Editing a nanobody against an mRNA interferase

The target was an mRNA interferase, with this sequence: MAQGEVWWADLPPPAGSGPGFRRPVVVVQGDALNRSRLATAVCVPLTSNLRWADAPGNVLLTSRTTGLPKDSVANTSQIVALDRARLDECVAKPPRAKVDLLLWGVDVVLGR

The starting nanobody was: EVQLVESGGGVVQPGGSLRLSCAASGFMSRLNILYWYRQAAGIERELIASIDLDLDTSYVDSVKGRFTISRDNSENTMYLQMNSLRAEDTGLYYCAAQRFGRRGGRRRSFNYWGQGTLVTVSS

In silico complex, binder last:
């Protein structure tokens, strides 16, 4: 697992009693933490609902970039820590320039 | 500030073609991603196509294979080539852009919108 990798993940249900759901995520935590024994990974979920592309901090990533079947928006305001066991399948690692845009979007959300 | 100005809208028969242009004030190479949106009467504005600095493109399913987005950073212009037009393509077409930059030492995203150009597809 490395920073910038796209993974399929089993997300817990939103606050409420619904079933969990499978969604692609991008690992955004630094590789020092990825090489550590830390049991969680900080991720940004991806959505195929492109209507969110212009929200502050969000980044549109094409299917070519992510290796996913559909174009996606990185929904940076929904950044989440997941148990590493929830990361199921690595899909791809986007080019560094795209990962840097996503990290810029995270900084927008954090006000940095 | 960046200003975006669309042109090329008009009336066209079904099956026809139009090419929309979006001219940017300032350097288009500083705009990380460019968009075309459209808005039909009584409907929420929808993203239809995007292109980034690496020329990676995205399209909604309803326009794939018929519309082509492109950008020419040397001319500070983005284009939308629209072929095989249908009545449901009628609407007001907007160009939009997102720039990642800094304000007060902090990382920001800046969004810019044009005023729109009308496309009417009628028999």
């Amino acid at each position: 697992m490395a920073q910038g990798e796209v993974w399929w993940a089993d997300l817990p249900p939103p606050a409420g009693s619904g079933p969990g759901f499978r969604r692609p995520v991008v690992v955004v935590q630094g590789d020092a933490l990825n090489r550590s024994r830390l049991a969680t990974a900080v991720c940004v979920p991806l959505t195929s609902n492109l209507r969110w592309a212009d929200a502050p901090g969000n980044v549109l990533l094409t299917s070519r970039t992510t290796g996913l079947p559909k174009d996606s928006v990185a929904n940076t305001s929904q950044i989440v820590a997941l148990d590493r066991a929830r990361l199921d399948e690595c899909v791809a690692k986007p080019p560094r320039a795209k990962v840097d845009l996503l990290l810029w979007g995270v900084d927008v959300v954090l006000g940095r | 500030e960046v200003q975006l100005v669309e042109s090329g809208g008009g009336v066209v028969q079904p099956g026809g073609s139009l090419r929309l242009s979006c001219a940017a004030s300032g350097f288009m190479s500083r705009l990380n991603i460019l968009y075309w949106y459209r808005q039909a009467a009584g409907i929420e504005r929808e993203l239809i196509a995007s292109i980034d600095l690496d020329l990676d493109t995205s399209y909604v399913d309803s326009v794939k294979g018929r519309f082509t987005i492109s950008r020419d950073n040397s001319e500070n212009t983005m284009y939308l080539q629209m072929n095989s037009l249908r009545a449901e393509d009628t609407g007001l077409y907007y160009c939009a852009a997102q720039r990642f930059g800094r304000r007060g030492g902090r990382r920001r995203s800046f969004n810019y919108w044009g005023q729109g150009t009308l496309v009417t597809v009628s028999s």

Every structure and effect reported here came from a computational prediction, and none was measured.

1. The first mutant carried S58N in CDR2, where the serine had rested against target Leu60 and hydrogen-bonded to target Asp71. The prediction was that S58N greatly weakened binding. The nanobody could no longer be placed reliably, perhaps because the longer amide did not fit where a small hydroxyl had. The starting design remained the parent.

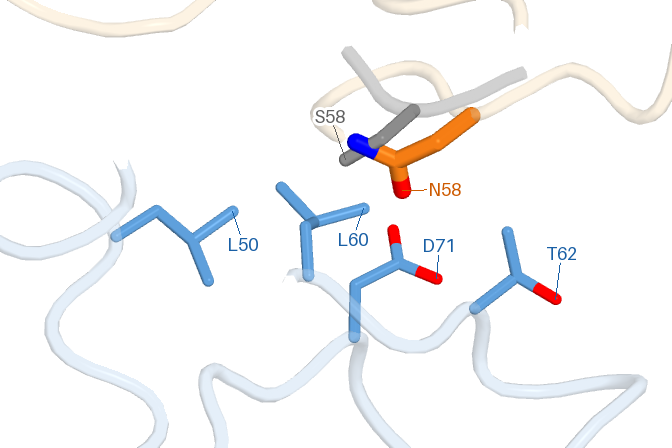
S58N near target Leu60 and Asp71, with the old side chain in gray, the new one in orange and target residues in blue. Dashes in these pictures mark polar contacts in a single prediction; the description keeps to bonds found in a majority of the models.

2. S109L changed a CDR3 serine that had only grazed target Pro56, Gly57 and Val108. In this mutant, predicted binding was sharply diminished, and the edit was dropped. No dependable complex emerged. A branched leucine may have been too bulky so close to the target's loop, even though the serine had made little contact.

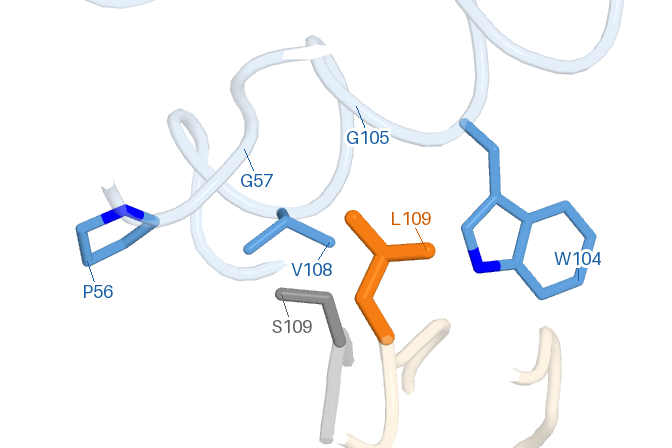
S109L beside target Pro56, Gly57 and Val108.

3. Q98K replaced a CDR3 glutamine that had scarcely reached target Ala53, Ala55 and Asn58. The edit improved predicted binding. The new lysine hydrogen-bonded to the backbone of those residues and lay against target Asp54. Its longer side chain probably delivered an ammonium group to the loop's carbonyl oxygens, which are good partners for a positive donor. This mutant became the parent.

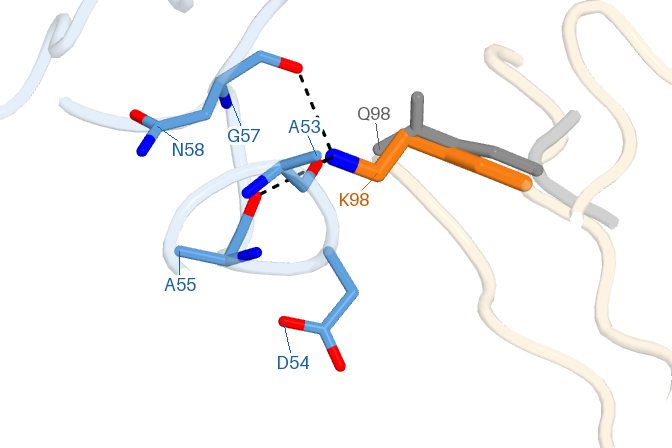
Q98K with target Ala53, Asp54, Ala55 and Asn58.

4. R107K altered a CDR3 arginine that had leaned on target Trp104 and formed a salt bridge with target Asp107. Against the parent, computed binding came out about equivalent. Lysine kept these contacts and also touched target Arg112. Elsewhere, binder Asp56 gained hydrogen bonds to target Thr62 and Thr65, while some framework and CDR2 packing was lost. Either long, positive side chain seemed adequate, and the parent kept its arginine.

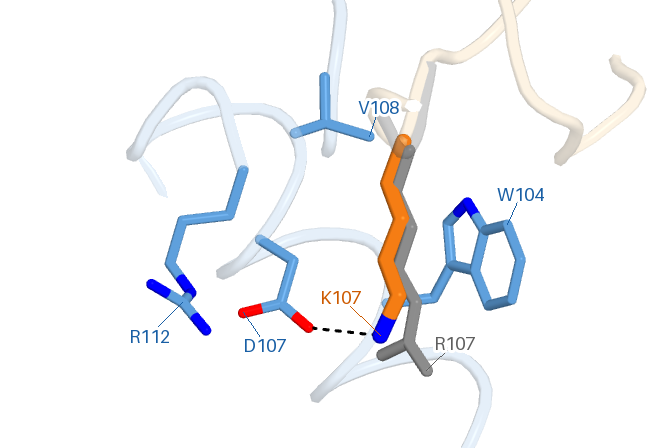
R107K next to target Trp104, Asp107 and Arg112.

5. R108V removed a CDR3 arginine that had hydrogen-bonded to target Trp104 through its own backbone. Once the edit was made, the modelled interaction was roughly preserved. Valine only brushed target Trp104 and Val108. Binder Ser109 and Asn111 lost their hydrogen bonds to the target's backbone, while binder Arg106 picked up target Gly111. The arginine side chain at 108 apparently mattered little, but the edit was not carried forward.

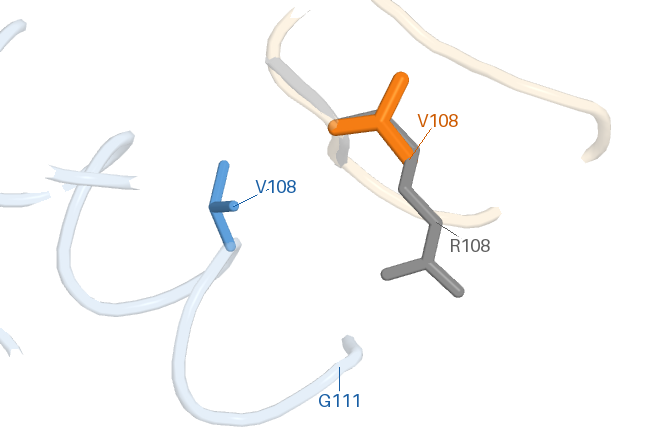
R108V near target Val108 and Gly111.

6. R102S shortened another CDR3 arginine, which had lain against target Trp104. This variant's predicted binding was far weaker than the parent's, so it was discarded. Its position on the target was uncertain. Serine has neither the reach nor the charge that lets arginine cover an indole ring, which may explain the loss.

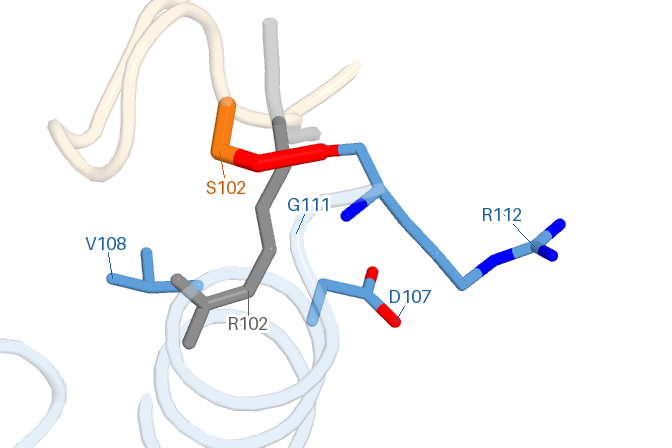
R102S, with the old binder laid onto the new pose, near target Asp107, Val108 and Arg112.

7. D54N and F100L came together. In CDR2, Asp54 had formed a salt bridge with target Lys98, and in CDR3, Phe100 had nestled among target Val59, Leu101, Trp104 and Val108. The pair was predicted to weaken binding severely and was not kept. No convincing arrangement was found. Losing a charge and shrinking a hydrophobic side chain could each have hurt, and their effects could not be separated.

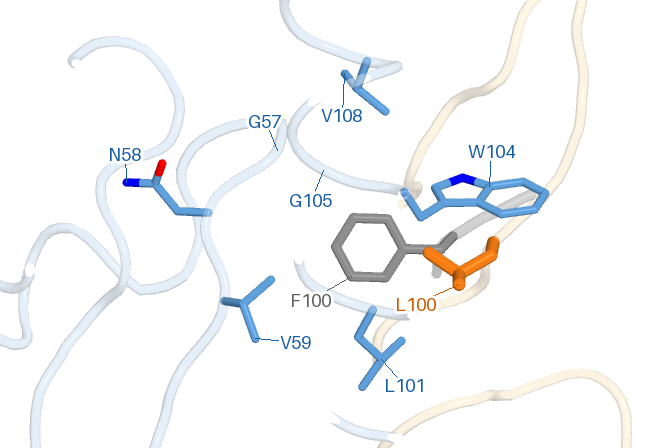
F100L among target Val59, Leu101, Trp104 and Val108.

8. R108E and S109E put neighboring acids into CDR3. The backbone of Arg108 had bonded to target Trp104, and Ser109 to the backbone of target Gly57. For this mutant, computed binding was diminished, and the parent stood. Those bonds survived, and Glu109 touched target Val108. However, binder Tyr35 and Lys98 lost their bonds to target Ala53, binder Leu47 left target Leu50, and binder Arg107 came close to the likewise positive target Arg112. The acids may have shifted how the whole nanobody sat.

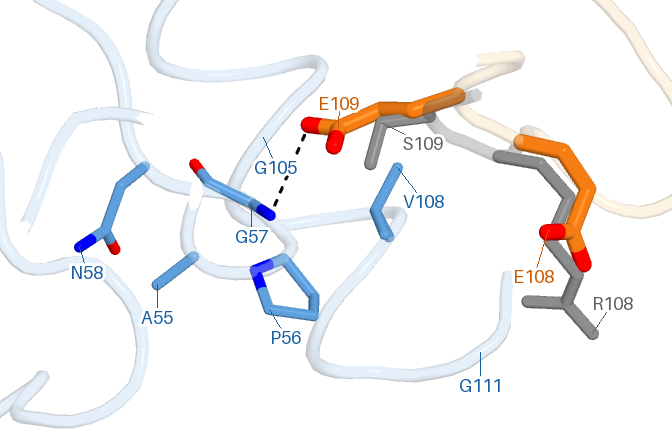
R108E and S109E near target Pro56, Gly57 and Val108.

9. D56A and S109Y replaced a CDR2 aspartate that had paired with target Arg64 and Lys98, along with the CDR3 serine bonded to target Gly57. Together they weakened predicted binding greatly and were dropped. The resulting model was too uncertain to read contacts from. Missing salt bridges were a plausible cause, as was crowding at 109, which would agree with the earlier leucine.

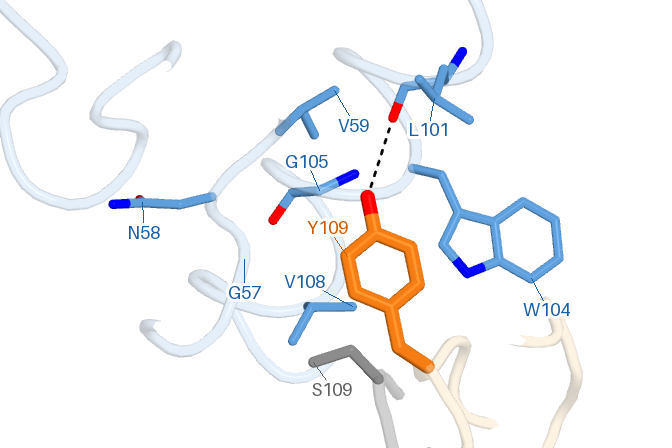
S109Y with target Gly57, Val59, Trp104 and Val108.

10. R106D and R108N changed CDR3 at Arg106, which had rested on target Arg112, and at Arg108, with its backbone bond to target Trp104. Compared with the parent, the prediction was far worse, and neither edit was retained. The complex lacked a trustworthy geometry. Since valine had been tolerated at 108, suspicion fell more on the charge reversal at 106, although that edit was never tested alone.

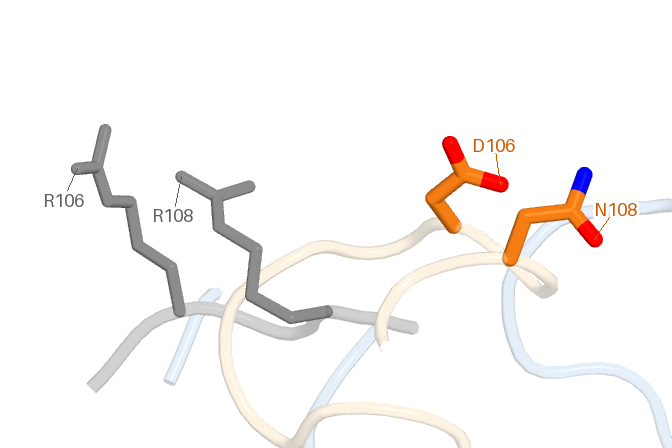
R106D and R108N, with the old binder laid onto the new pose and no target residue close enough to draw.

11. F100W enlarged the CDR3 ring that had sat among target Val59, Leu101, Trp104 and Val108. With this edit in place, the predicted interaction was undermined. Tryptophan still met target Leu101 and Trp104 but lost the valines. The hydrophobic patch seemed to fit a phenyl ring more closely than a larger indole, and phenylalanine stayed.

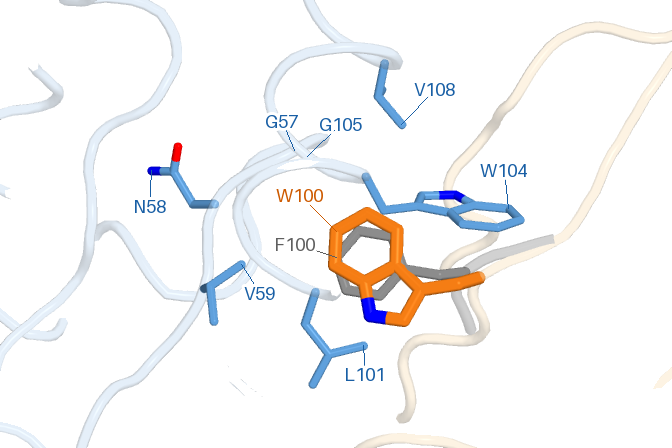
F100W among target Val59, Leu101, Trp104 and Val108.

12. S50L replaced a CDR2 serine that had made only glancing contact with target Leu60. The variant's modelled binding was about on par with the parent's. The leucine now packed against that residue, while binder Tyr35 gained contact with target Asp54 and binder Asp56 with target Thr62. The contacts did not explain why the extra packing brought no benefit. The parent was unchanged.

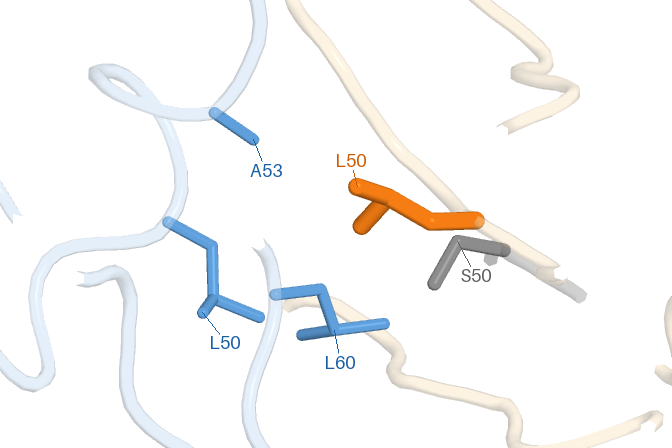
S50L near target Leu50, Ala53 and Leu60.

13. S58T was combined with R108F. In CDR2, Ser58 had touched target Leu60 and hydrogen-bonded to target Asp71, while CDR3 Arg108 had supplied its backbone bond to target Trp104. The expectation from the model was that the pair weakened binding, so it was set aside. Phe108 kept the backbone bond. Thr58 still touched target Asp71 but lost the hydrogen bond and the Leu60 contact. Its added methyl may have turned the hydroxyl away, consistent with a tight site, though R108F could have contributed.

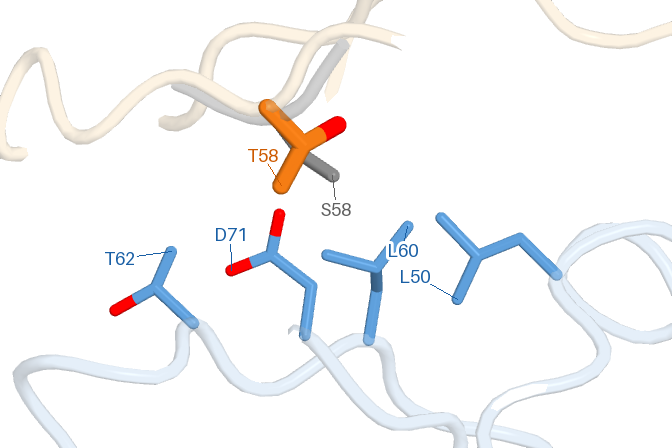
S58T beside target Leu60, Thr62 and Asp71.

14. R106I and R107D removed adjacent CDR3 arginines. The first had touched target Arg112, and the second had lain on target Trp104 and paired with target Asp107. This mutant's predicted binding was greatly diminished, and it was rejected. It had no well-defined placement. An acid facing target Asp107 would probably have turned attraction into repulsion, but the loss of Arg106 may also have counted.

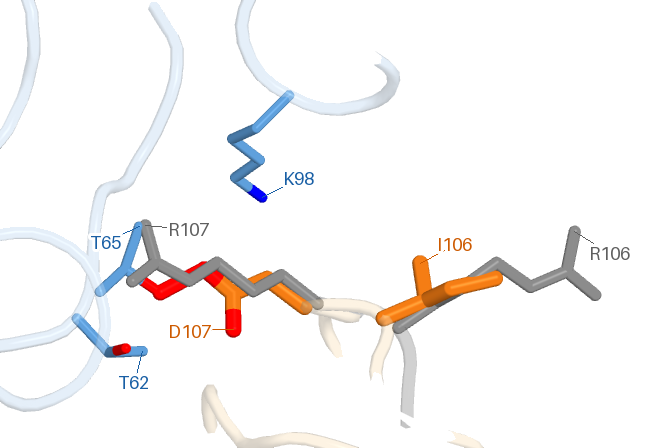
R106I and R107D, with the old binder laid onto the new pose, near target Thr62, Thr65 and Lys98.

15. I33F and L53S were made together. Ile33 in CDR1 had just skimmed target Leu60, and Leu53 in CDR2 had no consistent target contact. The edits improved predicted binding, and both passed into the new parent. Phe33 settled against target Val59 and Leu60, while Ser53 also found no steady partner. Binder Ser109 lost its bond to target Gly57. The likeliest explanation was that the ring covered hydrophobic surface beyond isoleucine's reach, though this mutant alone could not assign the credit.

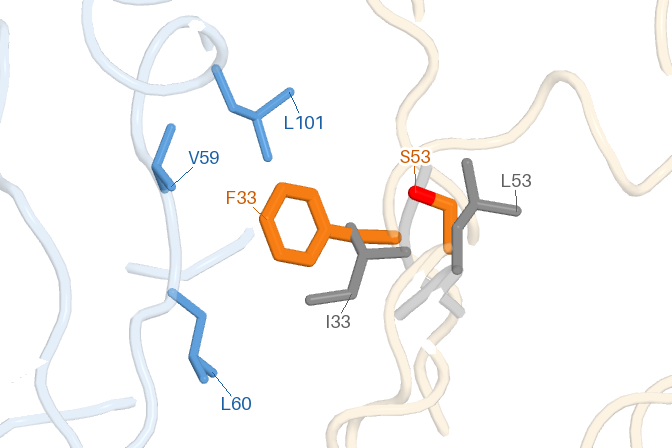
I33F and L53S, shown with target Val59, Leu60 and Leu101.

16. F33I took that CDR1 ring off target Val59 and Leu60 while leaving binder Ser53 in place. Relative to the parent, computed binding was far worse. Isoleucine again hardly reached target Leu60, and binder Ser109 lost its packing with target Val108. This reversal isolated position 33 and supported the phenylalanine as the source of the preceding gain, so Phe33 was kept.

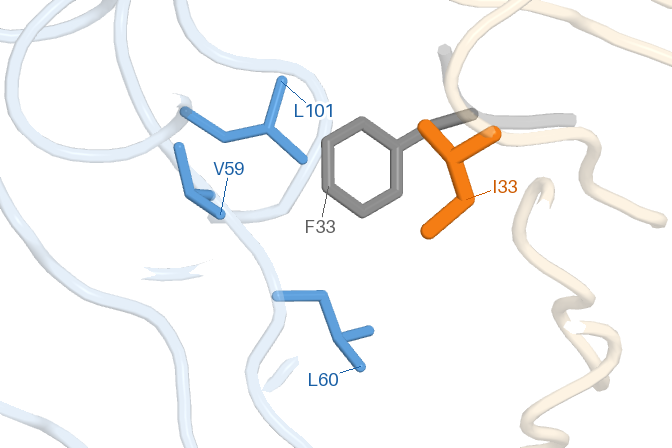
F33I next to target Val59, Leu60 and Leu101.

17. D54W and R107Y exchanged charged residues for aromatic ones. CDR2 Asp54 had paired with target Lys98. CDR3 Arg107 had touched target Trp104, paired with target Asp107 and bonded backbone to backbone with target Arg112. Once the edits were made, the predicted interaction was badly undermined, and the parent stood. No credible binding mode remained, plausibly because neither ring could replace a salt bridge, though the individual effects were unresolved.

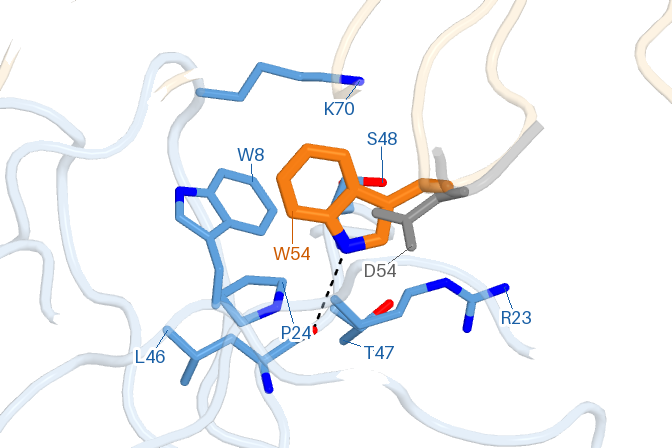
D54W, with the old binder laid onto the new pose, near target Trp8, Arg23, Leu46 and Lys70.

18. F100I replaced the CDR3 phenylalanine, which in this parent had contacted target Val59, Leu101, Trp104 and Gly105. The variant's predicted binding was much weaker than the parent's, and the edit was dropped. The nanobody could not be positioned with any certainty. A shorter, beta-branched side chain probably failed to span the patch. Together with the tryptophan result, this suggested that shape mattered as well as hydrophobicity.

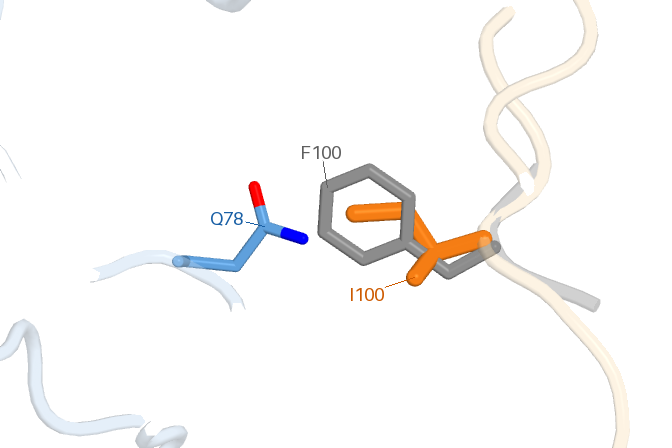
F100I, with the old binder laid onto the new pose, near target Gln78.

The best design overall was mutant 15, carrying I33F, L53S and Q98K: EVQLVESGGGVVQPGGSLRLSCAASGFMSRLNFLYWYRQAAGIERELIASIDSDLDTSYVDSVKGRFTISRDNSENTMYLQMNSLRAEDTGLYYCAAKRFGRRGGRRRSFNYWGQGTLVTVSS

Its predicted binding was far better than that of the starting nanobody, although the modelled interface was only moderately confident.

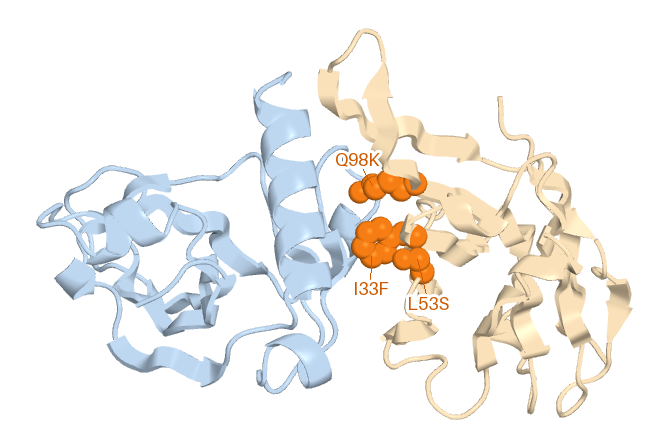
The whole final complex, with the target in pale blue, the binder in pale orange and side chains that differ from the start as orange spheres.

For this target, the predictions favored phenylalanine at binder positions 33 and 100, covering target Val59, Leu60, Leu101 and Trp104, and lysine at binder 98, donating hydrogen bonds to the target loop from Ala53 to Asn58. Around that core, they favored binder Arg102 against target Trp104, arginine or lysine at binder 107 opposite target Asp107, and a small serine at binder 58 beside target Asp71. The best design also kept its CDR2 aspartates at 52, 54 and 56, facing the positive patch of target Lys98 and Arg64, as well as binder Arg106. Support for these was less direct, because Asp52 was never edited and the others changed only in double mutants. The contacts of binder Tyr35, Tyr37, Glu44, Leu47 and Asn111 went untested.

The predictions argued against resizing the ring at binder 100, returning to isoleucine at 33, enlarging the serines at 58 or 109, adding acids along 106 to 109, or stripping the charges that formed salt bridges. Leucine at binder 50 and valine at 108 were tolerated but brought no predicted gain.